# Fitting an antibody to an XRE family regulator

The surface this antibody covers is a patchwork of helices and loops. A hydrophobic stretch of methionine, leucine, valine and proline adjoins a helix bearing histidine, arginine and tyrosine, while neighboring segments mix polar and nonpolar side chains. It belongs to an XRE family transcriptional regulator from Selenomonadaceae.

Target sequence: MSINIHLLRSCMTYNSLTEEDVRKAIGMDKATFSTRMKDGDFTISQIHKMMRYIPLALEDVCSIFFSDDWGEYK

Starting antibody Fv: VH: QVQLQQWGAGLLKPSETLSLTCGVYGETYRVLPWSWVRQPPGKRLEWIGEIDLFGFTDYHPSLKSRVTISLDMSKNQFSLNLTSVTAADTAVYFCARLVVVIKNSDNPWGQGTLVTVSS VL: DIQMTQSPSFVSASVGDRVTITCRASQGSDAFFAWYQQKPGKAPKLVIYAGKRLESGVPSRFSGSGSGTEFTLTISSLQPEDFATYYCQHDAIGPSFGQGTKLEIK

A model of the two together, with the target as the first chain:
Amino acid sequence: MSINIHLLRSCMTYNSLTEEDVRKAIGMDKATFSTRMKDGDFTISQIHKMMRYIPLALEDVCSIFFSDDWGEYK
Amino acid sequence: QVQLQQWGAGLLKPSETLSLTCGVYGETYRVLPWSWVRQPPGKRLEWIGEIDLFGFTDYHPSLKSRVTISLDMSKNQFSLNLTSVTAADTAVYFCARLVVVIKNSDNPWGQGTLVTVSS
Amino acid sequence: DIQMTQSPSFVSASVGDRVTITCRASQGSDAFFAWYQQKPGKAPKLVIYAGKRLESGVPSRFSGSGSGTEFTLTISSLQPEDFATYYCQHDAIGPSFGQGTKLEIK
């Protein structure tokens, strides 16, 4: 499973959300969040919380969190 | 523009089950949850719980044992069931989307339903 | 969950007055903070969203400000239609609402 971190950041920016806004909303400490944003290894619970606070269309959810066909964003 | 319209019975006897339904009109495929909120007479708004597109629910701890929120994707509706009602459950009940990071057009409220639990 | 405390609980003011309502949150982020206006028998209406952004159709005499755990709603020149109860809300960690501030016009 791969998480499209670049698309995730783009969706945050589109909604005028900083990474700090999202980190606080999902209740994650700074070090853990920084690591997850690098390795993309969020838990299902953490992904669900991000979907709660980042206004995403269903297509964005699939493309960011559940796209097995996207190895690298071009 | 998203609009919410709600319906259900507004007069209940103690021990009955409150059942309300909210219809969602004009929705795009956003994954944000739908909430139920209530307001007892003269008191603050109370969040009851929410359900998202995937069926994940979250309930206020004080109500969790009595609350079920359900989603019917085919009808674009979500519902509230609150069991074993008492006079303390008398309130105006609203369906709403409570996500405040986005414009009002994506944060609709239903018209409200007064639910009275008579003794 | 986030504890929300509004002050004052009640304001009596005249048309043209400047009114300030304060809300303290136990934690949270500005992006998930909002103010609502509610008139009797009606659903709440969003006034300020995402901390300080004015909702479409809301008069410019309304403004939101704040940082950290303290937020304010200001009405710069009170009008008769502003008579209502105002609630703050924080959306994160399960939505929570302040207890309300009832604004009455003398």

The structures here are computed, not measured, so read every effect on binding as a prediction. Residues are numbered sequentially along each chain, and those without a heavy-chain or light-chain label belong to the target. Each mutant is compared with the working design, the best one so far.

## 1. Heavy-chain R30I

Heavy-chain R30, in CDR-H1, only grazes P55 and L56. If it becomes isoleucine, which way does binding move?

Prediction: Probably nowhere. Isoleucine brushes L56 and A57. Neither side chain engages much, which may explain why the charge is dispensable. The working design stays as it is.

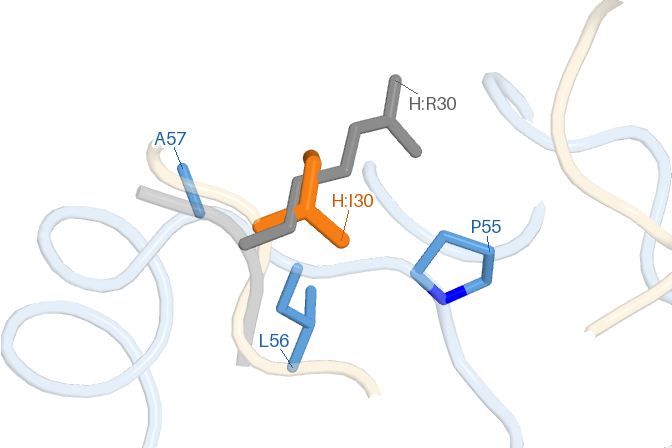
Heavy-chain R30I near P55, L56 and A57, with the old side chain gray, the new one orange and target residues blue. Only one of the repeated predictions is pictured each time, with dashes for its possible hydrogen bonds; some don't hold up in repeat predictions, and the text doesn't count them.

## 2. Heavy-chain V31L and light-chain S29Y

Heavy-chain V31 touches L56, L58 and V61 and shares a backbone hydrogen bond with L56. Light-chain S29, in CDR-L1, hydrogen-bonds to D21 and touches K24. Is a mutant with leucine and tyrosine here a poorer binder?

Prediction: No, an equivalent one. Leucine keeps L58 and V61, and tyrosine keeps K24, but both hydrogen bonds go. The added bulk seems to buy no net advantage, and neither replacement is kept.

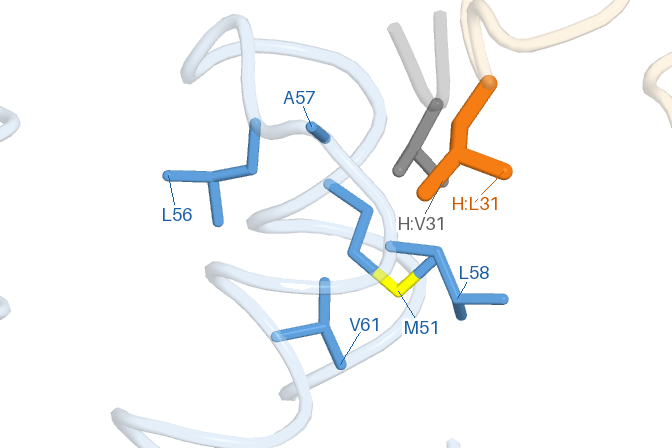
Heavy-chain V31L with M51, L56, A57, L58 and V61.

## 3. Light-chain D91I

Light-chain D91, in CDR-L3, forms a salt bridge with R52. Does binding get worse or better with isoleucine?

Prediction: Most likely neither. Isoleucine rests against Y53, perhaps offsetting the lost bridge and the hydrogen bonds lost elsewhere. Aspartate stays.

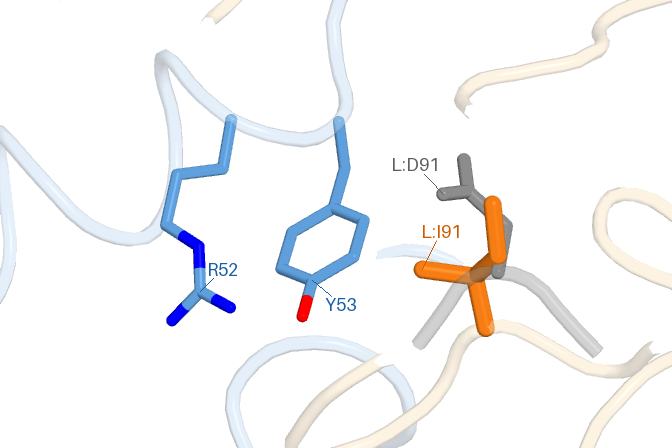
Light-chain D91I beside R52 and Y53.

## 4. Heavy-chain F54N

Heavy-chain F54, in CDR-H2, lies against M51, L58 and V61. Is the asparagine mutant worth making for tighter binding?

Prediction: No, it probably binds worse. Asparagine only skims M51 and L58. A small polar amide is likely a poor cover for this hydrophobic patch, so phenylalanine remains.

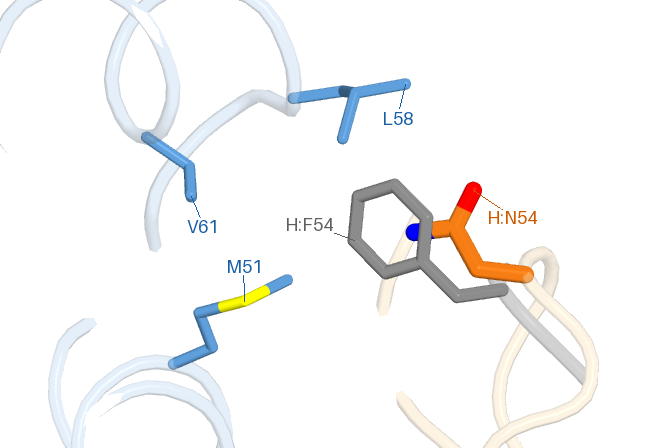
Heavy-chain F54N with M51, L58 and V61.

## 5. Light-chain S29T

Light-chain S29 hydrogen-bonds to D21 and meets K24. Is threonine likely to hurt the interaction?

Prediction: No, it probably stays the same. Threonine keeps the K24 contact without the hydrogen bond, suggesting that this bond contributes little. The replacement is set aside.

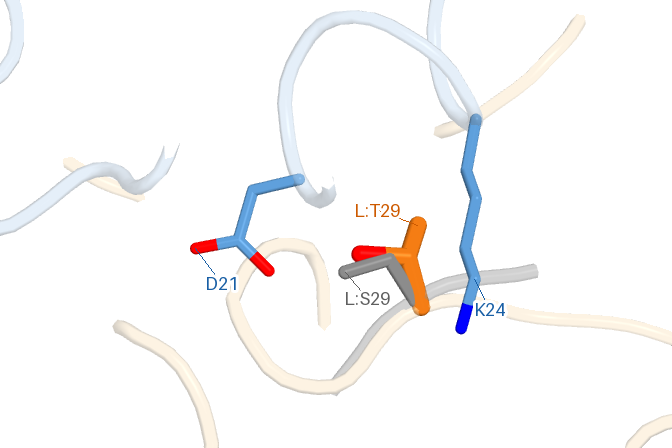
Light-chain S29T beside D21 and K24.

## 6. Heavy-chain F56L and light-chain P95K

Heavy-chain F56, in CDR-H2, leans on H48, while light-chain P95, in CDR-L3, grazes R52. Where does binding go with leucine and lysine in their places?

Prediction: Downward, most likely. Leucine still meets H48, lysine brushes Y53, and light-chain D91 loses its salt bridge. Mutant 3 tolerates losing that bridge, so the missing aromatic ring, a looser loop or a positive charge near R52 may also matter. Both replacements are dropped.

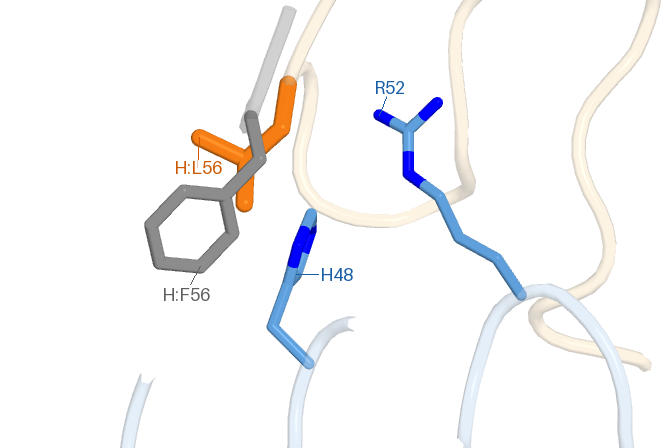
Heavy-chain F56L with H48 and R52.

## 7. Light-chain F32L

Light-chain F32, in CDR-L1, spans L17, D21, A25 and Y53. Does leucine make a poorer binder?

Prediction: No, a comparable one. Leucine has only a faint contact with D21, while light-chain D91 settles against Y53. The contacts do not readily explain why so much can be lost so cheaply. Phenylalanine stays.

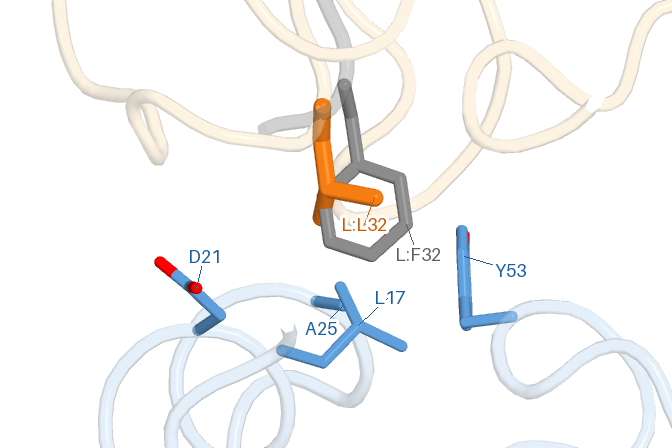
Light-chain F32L with L17, D21, A25 and Y53.

## 8. Heavy-chain V101G and light-chain D91N

Heavy-chain V101, in CDR-H3, touches L17 and P55, and light-chain D91 pairs with R52. Is binding worse or better with glycine and asparagine?

Prediction: Worse, most likely. Glycine makes no lasting contact, asparagine only skims R52 and Y53, and heavy-chain L32 and I102 leave P55, although heavy-chain N104 reaches it. Thinner coverage of P55 is a plausible cause, but the lost charge cannot be excluded. Neither replacement is kept.

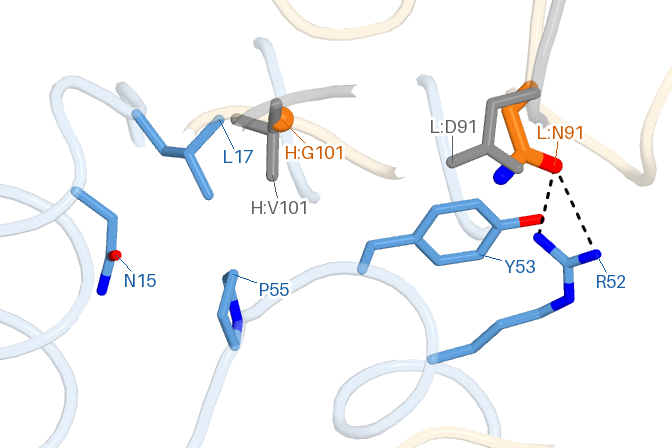
Heavy-chain V101G and light-chain D91N with N15, L17, R52, Y53 and P55.

## 9. Heavy-chain I102P

Heavy-chain I102, in CDR-H3, sits against P55. If the goal is tighter binding, is the proline mutant worth synthesizing?

Prediction: Yes, likely worth it. Proline contacts S16 and L17 instead. Heavy-chain V99 now meets R52, and heavy-chain K103 touches Y14 and forms a backbone hydrogen bond with N15. Proline restricts the backbone and may favor a loop shape that fits more of the target. This becomes the working design.

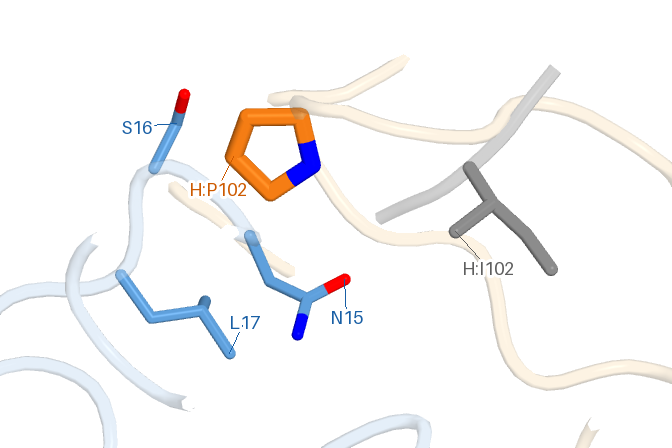
Heavy-chain I102P near N15, S16 and L17, with the old binder overlaid on the new pose.

## 10. Heavy-chain V99Q and K103F

In CDR-H3, heavy-chain V99 touches R52, while heavy-chain K103 contacts Y14 and N15 and bonds to the latter's backbone. Are glutamine and phenylalanine likely to hurt?

Prediction: Yes, they likely weaken binding. Glutamine hardly reaches R52 and P55, and phenylalanine keeps only N15, without the hydrogen bond. The loop probably fits less snugly, though neither replacement can be singled out. Both are discarded.

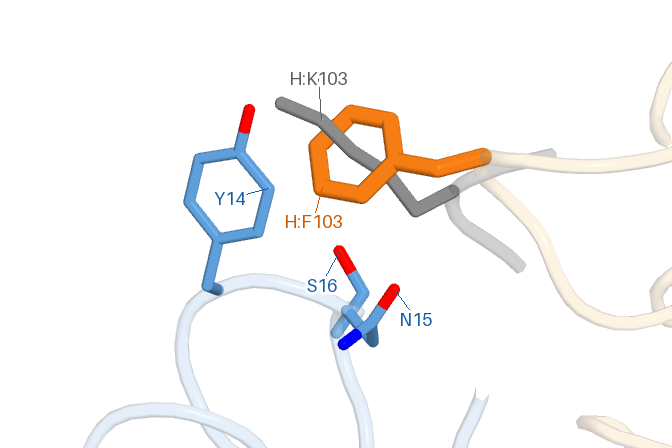
Heavy-chain K103F beside Y14, N15 and S16.

## 11. Heavy-chain F54I and light-chain S29K

Heavy-chain F54 covers M51, L58 and V61, and light-chain S29 engages D21 and K24. If the working design acquires isoleucine and lysine here, how does binding move?

Prediction: Sharply downward, most likely. Lysine gains a salt bridge with D21, but isoleucine misses V61, and heavy-chain K103 loses its bond to N15. Alongside mutant 4, this suggests the patch needs a broad ring, although lysine may share the blame. The pair is dropped.

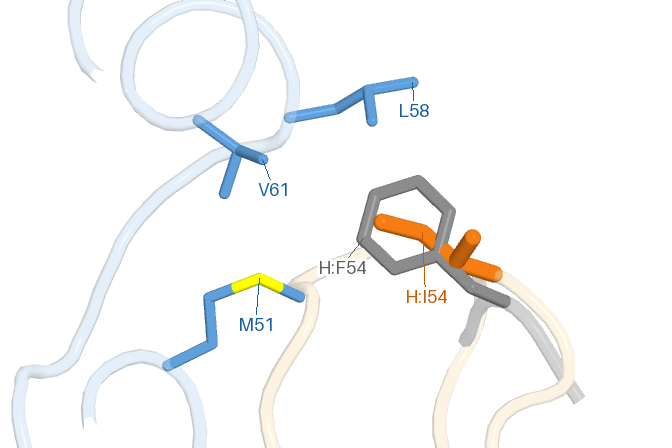
Heavy-chain F54I with M51, L58 and V61.

## 12. Heavy-chain K103G

Heavy-chain K103 lies along Y14 and N15, with a backbone hydrogen bond to N15. Is the glycine mutant a poorer binder?

Prediction: No, about equal. The packing goes but the hydrogen bond survives, suggesting that the side chain adds little here. The working design keeps lysine.

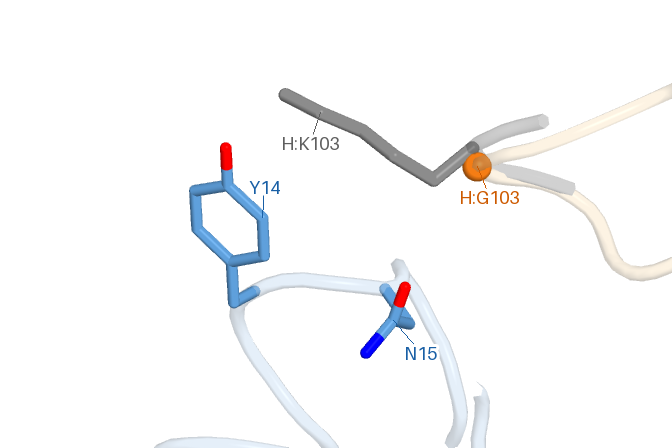
Heavy-chain K103G beside Y14 and N15.

## 13. Heavy-chain V101T

Heavy-chain V101 now rests on P55 alone. Does threonine make binding worse or better?

Prediction: Better, most likely. Threonine keeps P55, and light-chain D91 gains packing and a hydrogen bond with Y53, while heavy-chain K103 loses its Y14 contact and N15 bond. Threonine offers valine's branched shape with a hydroxyl, which may suit these partly polar surroundings, though the contacts give no clear cause. It is carried forward.

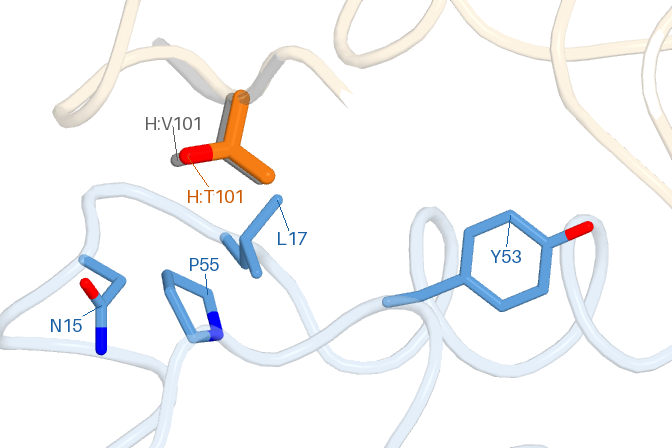
Heavy-chain V101T with N15, L17, Y53 and P55.

## 14. Heavy-chain L32V and light-chain F32M

Heavy-chain L32, in CDR-H1, touches P55, and light-chain F32 spans L17, D21, A25 and Y53. Are valine and methionine worth trying for tighter binding?

Prediction: No, the mutant probably binds worse. Valine keeps P55, but methionine holds only A25 and Y53, and light-chain D91 loses its packing with Y53. Less coverage may contribute, yet mutant 7 tolerates a greater loss at light-chain 32, so the cause is unclear. Neither is kept.

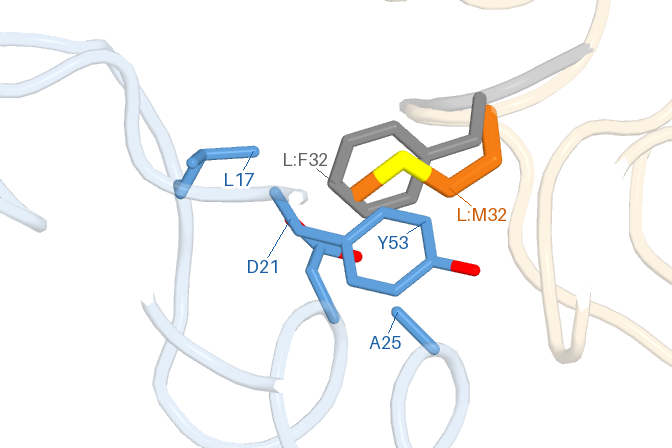
Light-chain F32M with L17, D21, A25 and Y53.

## 15. Light-chain F33L

Light-chain F33, in CDR-L1, has no consistent contact with the target. Is leucine likely to hurt the interaction?

Prediction: Yes, it likely does. Leucine also stays clear of the target, but light-chain D91 trades its packing and hydrogen bond with Y53 for a backbone hydrogen bond. The ring may support the binding loops from behind, and it stays.

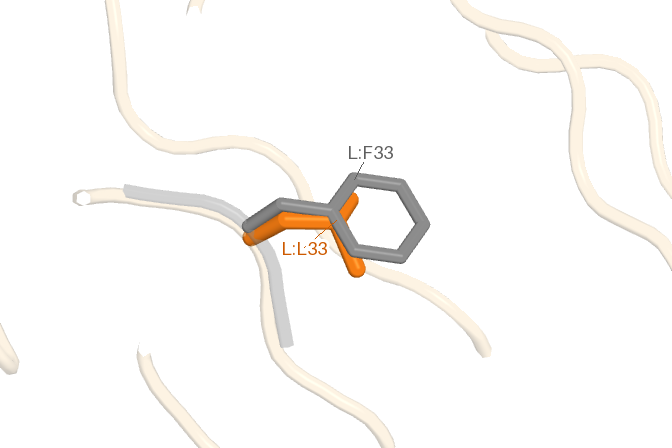
Light-chain F33L, with no target residue close enough to draw.

## 16. Heavy-chain Y29K and F56Y

Heavy-chain Y29, in CDR-H1, grazes A57 and L58, and heavy-chain F56 leans on H48. With lysine and tyrosine here, which way does binding go?

Prediction: Upward, most likely. Lysine only brushes L56 and A57, while the new tyrosine reaches I44 as well as H48. Heavy-chain V31, F54 and N104 gain contacts with L58, H48 and P55, respectively. The longer aromatic side chain may help, but neither replacement is tested alone. Both are kept.

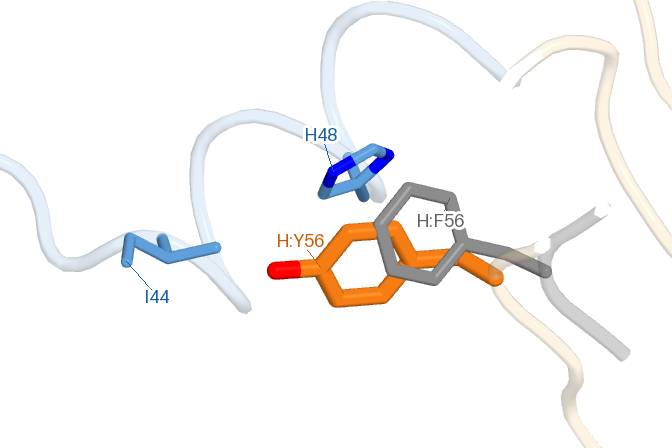
Heavy-chain F56Y beside I44 and H48.

## What this target wants

The best design is mutant 16, carrying heavy-chain Y29K, F56Y, V101T and I102P with an unchanged light chain. It is predicted to bind far better than the starting antibody.

Final sequences: VH: QVQLQQWGAGLLKPSETLSLTCGVYGETKRVLPWSWVRQPPGKRLEWIGEIDLFGYTDYHPSLKSRVTISLDMSKNQFSLNLTSVTAADTAVYFCARLVVTPKNSDNPWGQGTLVTVSS VL: DIQMTQSPSFVSASVGDRVTITCRASQGSDAFFAWYQQKPGKAPKLVIYAGKRLESGVPSRFSGSGSGTEFTLTISSLQPEDFATYYCQHDAIGPSFGQGTKLEIK

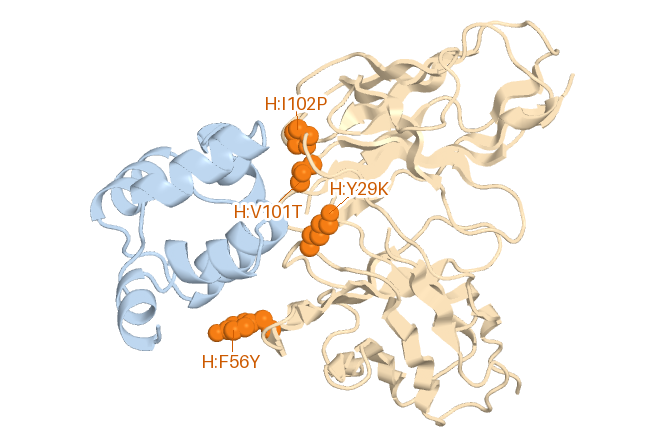
The final complex, with the target pale blue, the binder pale orange and side chains that differ from the start as orange spheres.

The predictions favor aromatic side chains in CDR-H2: phenylalanine at heavy-chain 54 over M51, L58 and V61, and tyrosine at heavy-chain 56 by I44 and H48, the latter tested only alongside heavy-chain K29. In CDR-H3, they favor threonine at heavy-chain 101 against P55 and proline at heavy-chain 102 against S16 and L17. Acidic heavy-chain E50 and light-chain D91 pair with R52, although the former is never varied and the latter can give way to isoleucine.

Heavy-chain 30 and 103 and light-chain 29 and 32 each tolerate the single replacement tried. The predictions argue against smaller, nonaromatic side chains at heavy-chain 54 and, less directly, against glycine at heavy-chain 101. They also favor keeping phenylalanine at light-chain 33, even though it sits away from the target.